Researcher: The target is a DUF5655 domain-containing protein from Pseudomonadota, with this sequence: MTLKKNSPIPDDNHIARHIPWNKLRKDMDDNVLGVLGEAFKLKPKEKYLSATLLEYFPGTYTDQIESVVREVRKYYHVKPKSHFAIGKVEDIHTLCQEKRKLKLRIVSFPTTTKLLADGASYKNESHVSVKQLPQDDMELLEFLATDVWNYLVLNSSISP

The starting design is a 64-residue minibinder: DERLEEALAGLSNKERIKVLVYILNQAQARRHAAARRGQPELDPEDEEMQRAIRRLLRRYADAR

In silico complex, binder last:
Amino acid sequence: MTLKKNSPIPDDNHIARHIPWNKLRKDMDDNVLGVLGEAFKLKPKEKYLSATLLEYFPGTYTDQIESVVREVRKYYHVKPKSHFAIGKVEDIHTLCQEKRKLKLRIVSFPTTTKLLADGASYKNESHVSVKQLPQDDMELLEFLATDVWNYLVLNSSISP
Amino acid sequence: DERLEEALAGLSNKERIKVLVYILNQAQARRHAAARRGQPELDPEDEEMQRAIRRLLRRYADAR
């Protein structure tokens, strides 16, 4: 399946974002309580917020979750305690409209990267860019983290 | 949120977090079961309950 660059992701689709351990909200016993809003800030070299499209992959919802985790592992060292947060595109749009009257662009954005295994050039066709997310509105980012990206999948629970 | 907070009245924030984590783990188990059936969403009421739990956990974990 090949998606056109900058084509909108349908509202009924789901996107996943890798959440490192230090961007998870935890209690004193290291129980995961949720995601911190700062997980949705751009990384230093990230132009747009990166996510991965579940519906790019075939099979059941469970198959798609596993495929997303394995896809990200191809080009990013995902530590065992990292999580993947899954959010529905419709919920992102609804929350941003409700809280800020804000329209984000959530689009397919195939990217070229390098495989960890051998450094070979790799086209990640499942890549999603979330554009126009305000980086200085931590309250909005916390709403998104709490209300939208609330389904968390532990990396180490997914076999190689 | 208000009904969950009323049920938790009289508990310390540490106790509230423990109860909410227990409930959240049960909800996550239902979410995994639904995913195995090919259902990406839970019932709207269950989804809203999970959101409320996450909002309360954020509040109690951040409180001093």
């Amino acid at each position: 399946m090949t998606l056109k660059k900058n084509s909108p992701i349908p509202d009924d689709n789901h996107i996943a974002r890798h959440i490192p351990w230090n961007k998870l909200r935890k209690d004193m016993d290291d129980n995961v309580l949720g995601v911190l809003g700062e997980a949705f800030k751009l990384k230093p070299k990230e132009k747009y917020l990166s996510a991965t499209l579940l519906e790019y992959f075939p099979g059941t919802y469970t198959d798609q979750i596993e495929s997303v985790v394995r896809e990200v592992r191809k080009y990013y060292h995902v530590k065992p305690k990292s999580h993947f947060a899954i959010g529905k595109v419709e919920d992102i749009h609804t929350l941003c409209q409700e809280k800020r009257k804000l329209k984000l662009r959530i689009v397919s954005f195939p990217t070229t990267t390098k495989l960890l295994a051998d450094g070979a050039s790799y086209k990640n066709e499942s890549h999603v860019s979330v554009k126009q997310l305000p980086q200085d509105d931590m309250e909005l980012l916390e709403f998104l983290a709490t209300d939208v990206w609330n389904y968390l999948v532990l990396n180490s629970s997914i076999s190689p | 949120d208000e009904r969950l907070e009323e049920a938790l009245a009289g508990l310390s924030n540490k106790e509230r977090i423990k109860v909410l984590v227990y409930i959240l783990n049960q909800a996550q188990a239902r979410r995994h079961a639904a995913a195995r059936r090919g259902q990406p969403e839970l019932d709207p009421e269950d989804e809203e309950m999970q959101r409320a739990i996450r909002r309360l956990l954020r509040r109690y974990a951040d409180a001093r």

Where do they meet?

Modeller: The binder's second helix lies against target Tyr61, Thr62, Asn150 and Tyr151, and the following loop reaches target His14 and Lys88. Its third helix presents arginines to the target's acidic Asp91, Glu142 and Asp147, and also meets target Arg25 and Leu33. However plausible, all structures and binding effects here are computed, not measured.

Researcher: Take the starting design as the parent sequence. Is R31F, in helix 2, bad news for binding?

Modeller: Yes, predicted binding suffers badly. Binder Arg31 hydrogen-bonds to target Asn150 and rests against Tyr151. Phenylalanine cannot make that bond, which may be why the variant has no reliable placement on the target. The parent sequence stays.

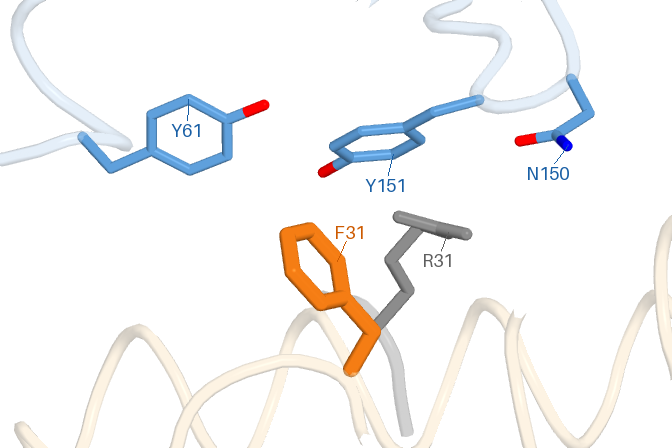
R31F overlaid on the parent's pose near target Tyr61, Asn150 and Tyr151, with the old side chain gray, the new one orange and target residues blue. Only one of the repeated predictions is pictured each time, with dashes for its possible hydrogen bonds; the text counts only contacts that most of the models share.

Researcher: Does combining P40S, R51I, A61L and D62E give tighter binding than the parent sequence?

Modeller: No, it is predicted to be far weaker. In the parent, loop residue Pro40 sits against target His14 and Tyr61, while Arg51 and Asp62 in helix 3 form salt bridges with target Asp91 and Arg25, respectively. Binder Ala61 only grazes the target. Removing a positive charge beside acidic residues could be costly, but the variant's contacts are uncertain and no single mutation can be blamed.

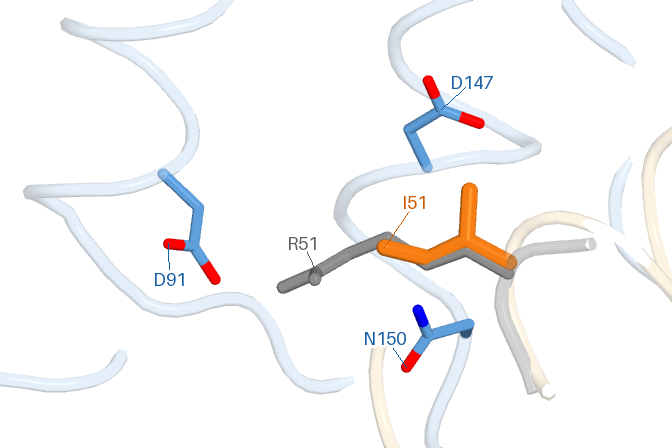
R51I overlaid on the parent's pose, with target Asp91, Asp147 and Asn150.

Researcher: Verdict on Q39R, L57G, R59K and A61V together?

Modeller: Beneficial, as modelled. In helix 3, Val61 nestles against target Arg25 and Leu33, which alanine only brushed, while Gly57 gives up most of leucine's contact with Leu33. Binder Ile17 and Val21 now reach that same target leucine, suggesting a repacking around it. Binder Arg39 and Lys59 make no lasting contact. The credit belongs to the group, and all four enter the parent sequence.

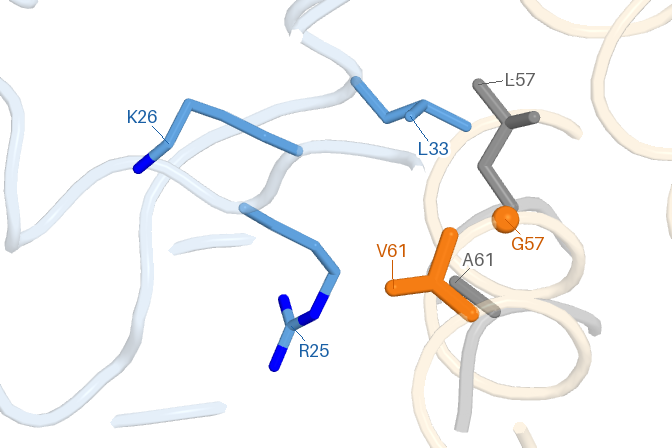
A61V and L57G beside target Arg25, Lys26 and Leu33.

Researcher: Is V21T, in helix 2, bad news?

Modeller: Yes, computed binding suffers, so valine stays. Threonine keeps valine's contacts with target Asn31 and Leu33 and adds a hydrogen bond to Asp27, but binder Ile17 loses its hold on target Leu33. The new bond may not repay the cost of taking a hydroxyl out of water and placing it near a hydrophobic patch.

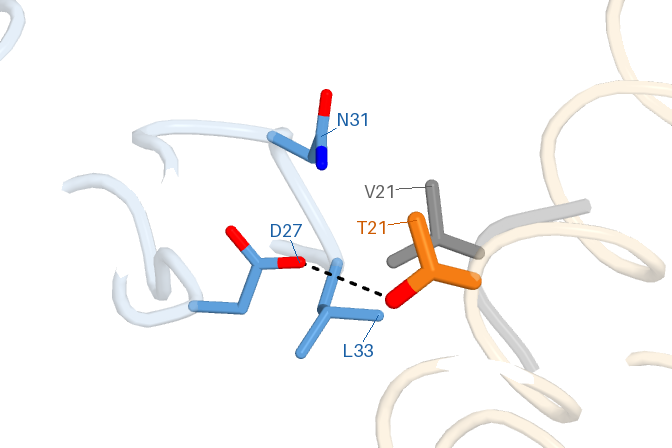
V21T with target Asp27, Asn31 and Leu33.

Researcher: Does L24R, one turn along, bind more tightly?

Modeller: No, binding is expected to be much weaker. Binder Leu24 leans on target Leu33, whereas the arginine variant finds no convincing fit. A charge is probably hard to accommodate against that nonpolar side chain.

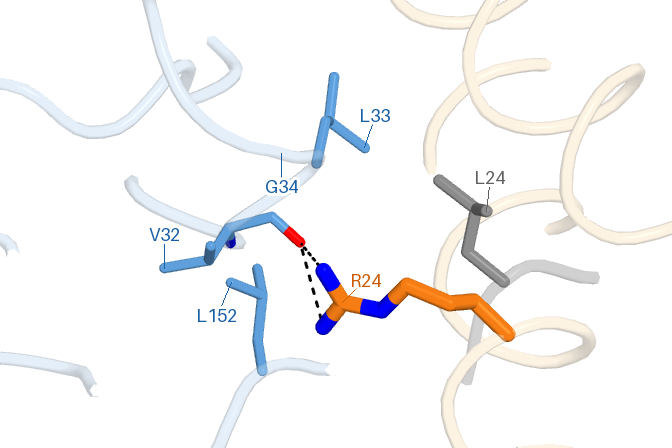
L24R with target Val32, Leu33, Gly34 and Leu152.

Researcher: Verdict on the step combining A35N, E47I, R58W and R64K?

Modeller: Strongly detrimental in the prediction, with no dependable bound arrangement. In the parent, Ala35 fits against target Tyr61, Arg58 pairs with target Glu142, and terminal Arg64 hydrogen-bonds to the backbone of target Lys26. Binder Glu47 hardly engages. Crowding at position 35 or losing the salt bridge could each hurt, but this step cannot separate them.

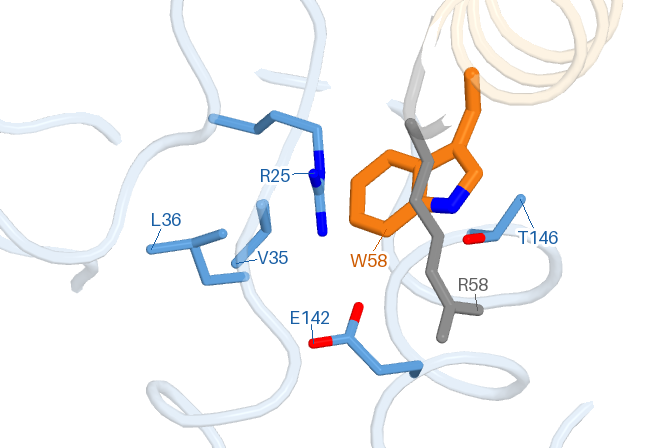
R58W with target Arg25, Val35, Leu36, Glu142 and Thr146.

Researcher: Are K18R, Q28R, E41Y and R54F together bad news?

Modeller: Yes, modelled binding falls. Binder Phe54 lies against target Leu33, Gly34, Asn150 and Leu152, but forfeits arginine's hydrogen bonds to the target backbone. Binder Gln28's bonds to the backbone of target Asn150 and Leu152 also go, as do binder Glu41's links to target His14 and Lys88. Position 18 has little contact to lose. The added packing apparently fails to cover the combined polar losses, and none of these mutations is kept.

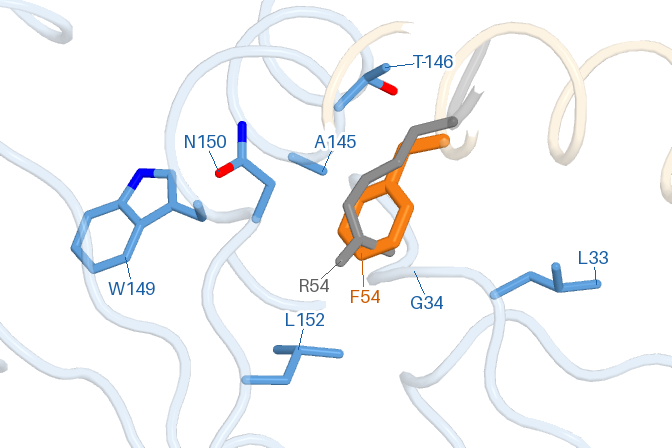
R54F among target Leu33, Gly34, Trp149, Asn150 and Leu152.

Researcher: Does E41L alone, in the loop, tighten binding?

Modeller: No, predicted binding is far weaker, and the variant cannot be placed with confidence. Binder Glu41 hydrogen-bonds to target His14 and forms a salt bridge with Lys88. Leucine can do neither, which suggests that the carboxylate anchors this loop.

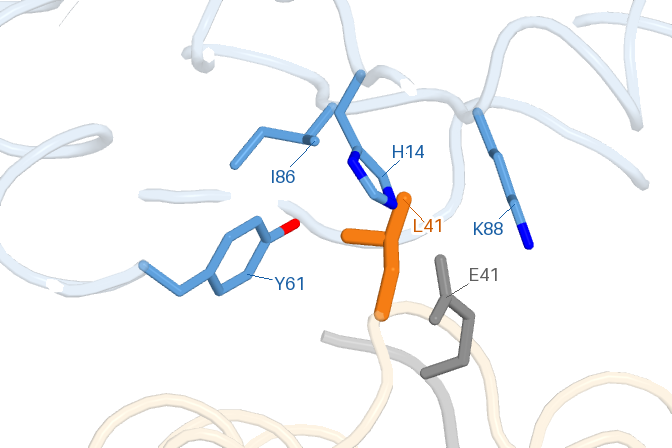
E41L overlaid on the parent's pose, with target His14, Tyr61, Ile86 and Lys88.

Researcher: Verdict on R58L, in helix 3?

Modeller: Very detrimental, as computed. Binder Arg58 lies close to target Arg25, a like charge, but also forms a salt bridge with Glu142. Leucine removes repulsion and attraction alike, and no clear binding mode remains. The attraction seems to matter more.

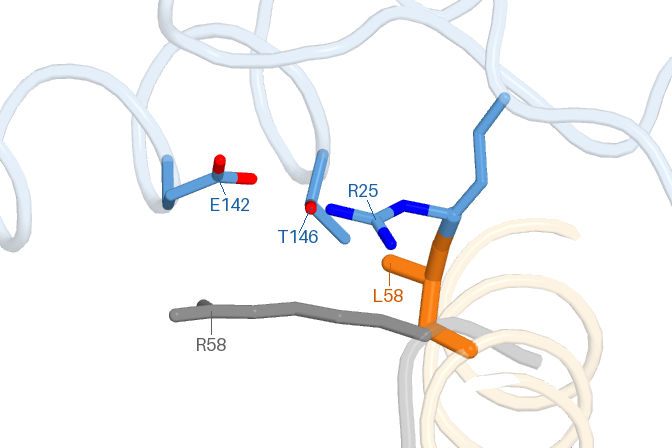
R58L with target Arg25, Glu142 and Thr146.

Researcher: Is L24F bad news for binding?

Modeller: No, good news: predicted binding rises. Where leucine meets only target Leu33, the ring also reaches Val32, Gly34 and Leu152. Some contacts elsewhere go, including binder Arg51's salt bridge to target Asp91. Taken with L24R, this suggests that the patch rewards bulk when it is hydrophobic. Phe24 joins the parent sequence.

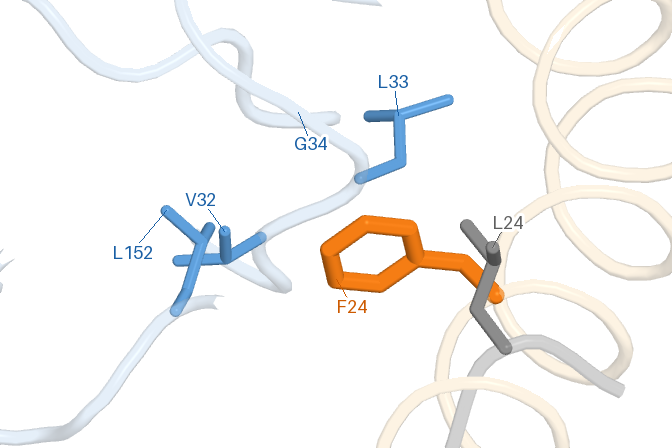
L24F with target Val32, Leu33, Gly34 and Leu152.

Researcher: Does N25R, next door in helix 2, bind more tightly than this parent?

Modeller: No, expected binding is essentially unchanged. Binder Asn25 skims target Val32, while arginine reaches target Asn31 with a hydrogen bond. That may merely replace a bond to water. Asparagine stays.

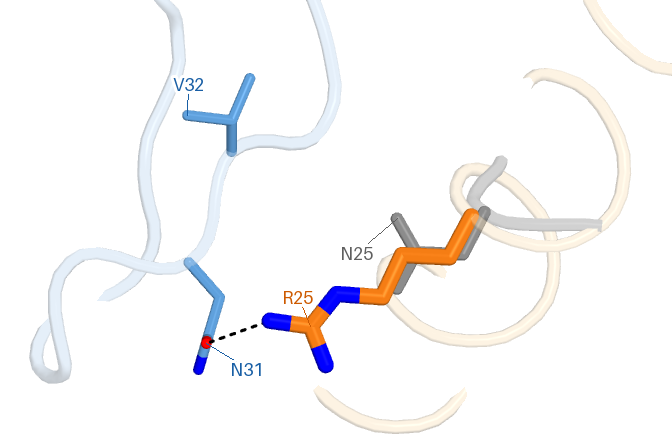
N25R with target Asn31 and Val32.

Researcher: Verdict on L20F, R31E, A35E and D62N?

Modeller: Heavily detrimental, by prediction, and the variant's position on the target is unclear. Binder Leu20 makes only glancing contact, but the other mutations reverse the charge beside target Asn150, put a larger, acidic residue where alanine meets target Tyr61, and remove the charged partner of target Arg25. Any of them could contribute.

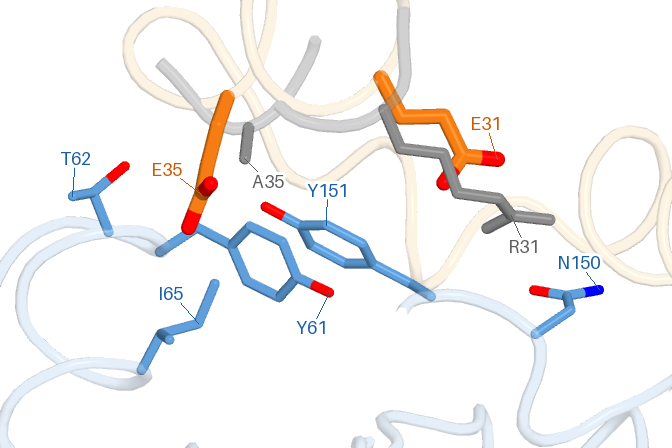
A35E and R31E overlaid on the parent's pose, with target Tyr61, Thr62, Ile65, Asn150 and Tyr151.

Researcher: Is the charge reversal R36E, late in helix 2, bad news?

Modeller: No, it's neutral news for predicted binding. Either side chain only brushes target Thr62, so charge probably matters little here. The neighbouring loop gains contacts, including a salt bridge from binder Arg39 to target Glu55, without a net benefit. The parent keeps Arg36.

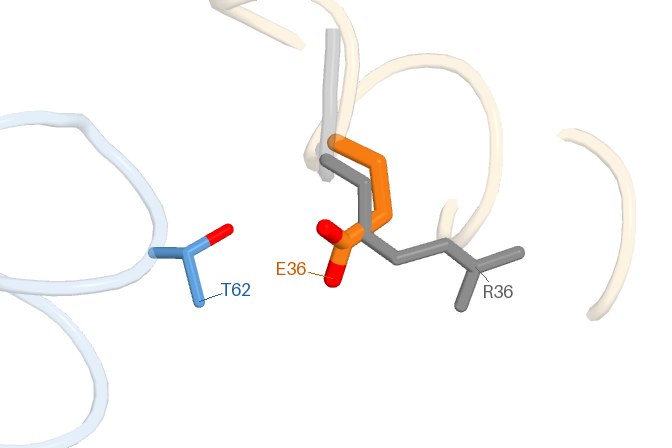
R36E beside target Thr62.

Researcher: Does R64Y, at the binder's C terminus, tighten binding?

Modeller: No, modelled binding is about the same. Binder Arg64 hydrogen-bonds to the backbone of target Lys26 and touches Met28, while tyrosine holds no stable contact. Chain ends are often mobile, which may make their contacts worth little. The mutation is not carried forward.

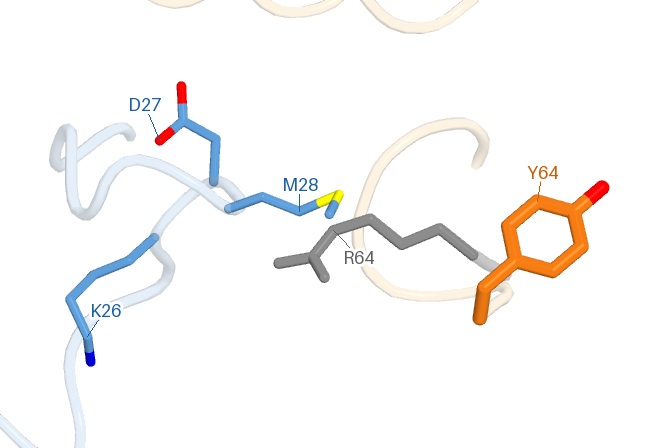
R64Y with target Lys26, Asp27 and Met28.

Researcher: Verdict on E47Q, in helix 3?

Modeller: Beneficial in the prediction. Binder Glu47 has no persistent partner, but glutamine hydrogen-bonds to the backbone of target Asp147. Its amide can donate a hydrogen bond, as a carboxylate cannot, and it removes a negative charge near an acidic surface. Either could help. Gln47 enters the parent sequence.

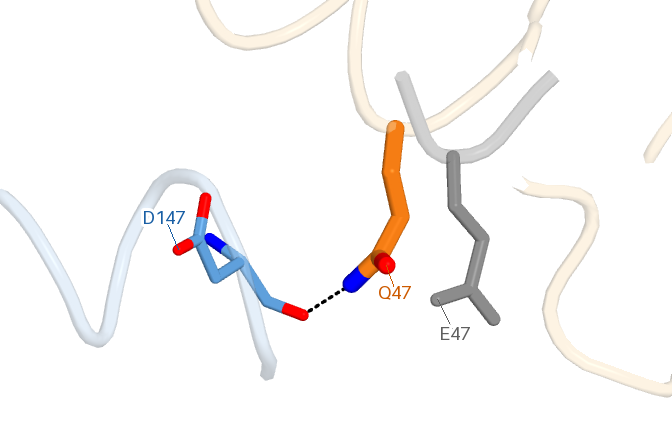
E47Q beside target Asp147.

Researcher: Is R31D bad news?

Modeller: Yes, computed binding suffers greatly. Aspartate still touches target Tyr151 but loses arginine's hydrogen bond to Asn150. Binder Gln47's hydrogen bond and Arg51's salt bridge to target Asp147 also disappear. Since phenylalanine fares badly here too, arginine's long reach and hydrogen-bond donors look important.

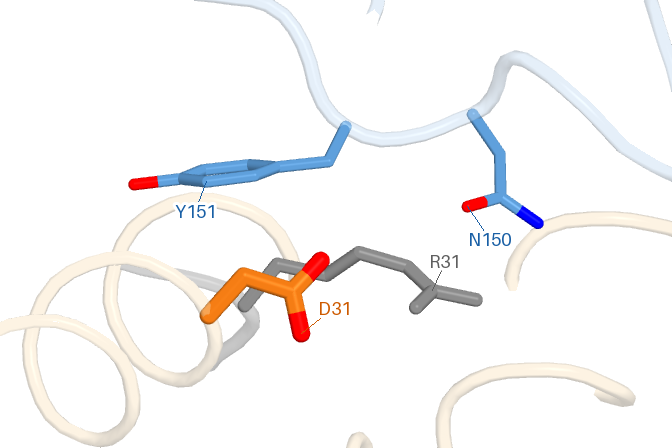
R31D with target Asn150 and Tyr151.

Researcher: Does R54A, in helix 3, bind more tightly than the parent sequence?

Modeller: Yes, it is predicted to bind more tightly. In this parent, Arg54 lies against target Glu142, Phe143 and Thr146, without its earlier backbone hydrogen bonds. Alanine keeps only the Thr146 contact. Meanwhile binder Gln47 switches its hydrogen bond to target Asp91, and binder Arg51 regains its salt bridge there. Trimming a long side chain may let the helix settle better, and Ala54 is carried forward.

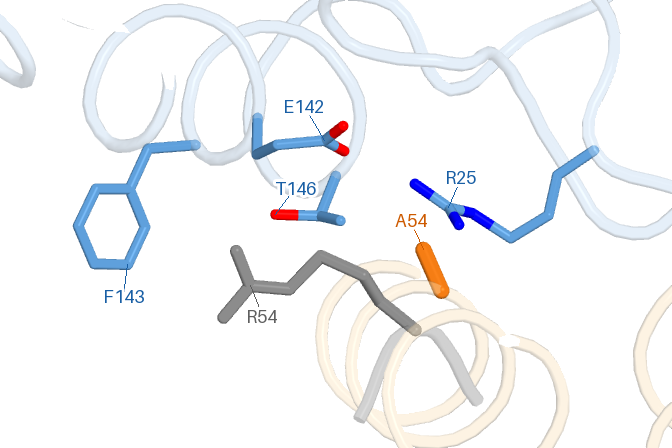
R54A with target Arg25, Glu142, Phe143 and Thr146.

Researcher: Verdict on N25R in this new background?

Modeller: Neutral, as predicted for the earlier parent too. A light touch on target Val32 again gives way to a hydrogen bond with target Asn31, which seems to add little. The binder keeps Asn25.

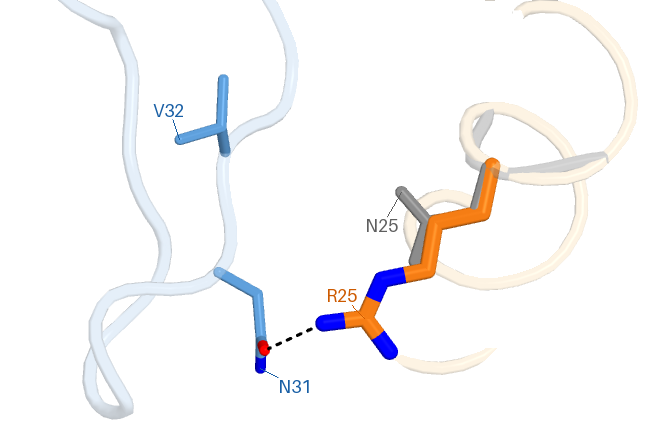
N25R beside target Asn31 and Val32.

Researcher: Which design comes out best overall?

Modeller: The one carrying L24F, Q39R, E47Q, R54A, L57G, R59K and A61V. Its predicted binding is far better than the starting design's, and its interface is modelled with confidence. Its sequence is: DERLEEALAGLSNKERIKVLVYIFNQAQARRHAAARRGRPELDPEDQEMQRAIARLGRKYVDAR

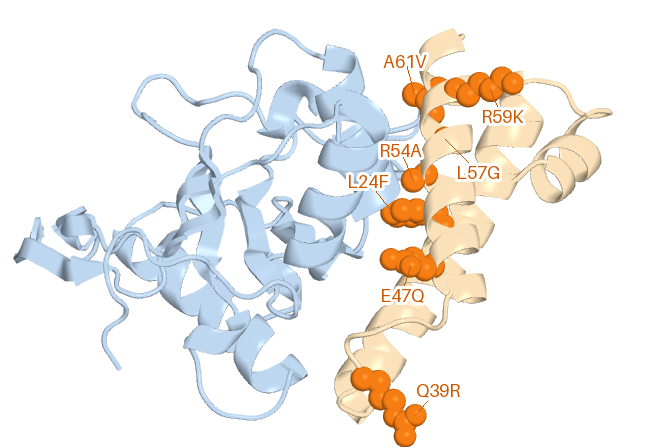
The whole final complex, with the target pale blue, the binder pale orange and side chains that differ from the start as orange spheres.

Researcher: So what does this target want from a binder?

Modeller: The predictions favor hydrophobic cover around target Leu33, from valine at binder position 21 and an aromatic ring at 24. Further along helix 2, they favor hydrogen bonds from Gln28, Arg31 and His32 to the target stretch from Asn150 to Leu152, with the binder's small Ala35 against target Tyr61. Of those four, only Arg31 is tested alone. In the loop, they favor acidic Glu41 facing target His14 and Lys88.

On helix 3, the favored pattern sets Arg51, Arg55 and Arg58 against target Asp91, Asp147, Glu139 and Glu142, with a neutral amide at 47 and a small side chain at 54. Binder Val61 and Asp62 meet target Arg25, though their separate contributions are unknown.

The predictions argue against a hydroxyl at binder position 21, a positive charge at 24, replacing Arg31, or trading the salt bridges of Glu41 and Arg58 for hydrophobic side chains. Binder positions 25, 36 and 64 tolerate the mutations tried, and an extra hydrogen bond is not by itself a reason to expect tighter binding.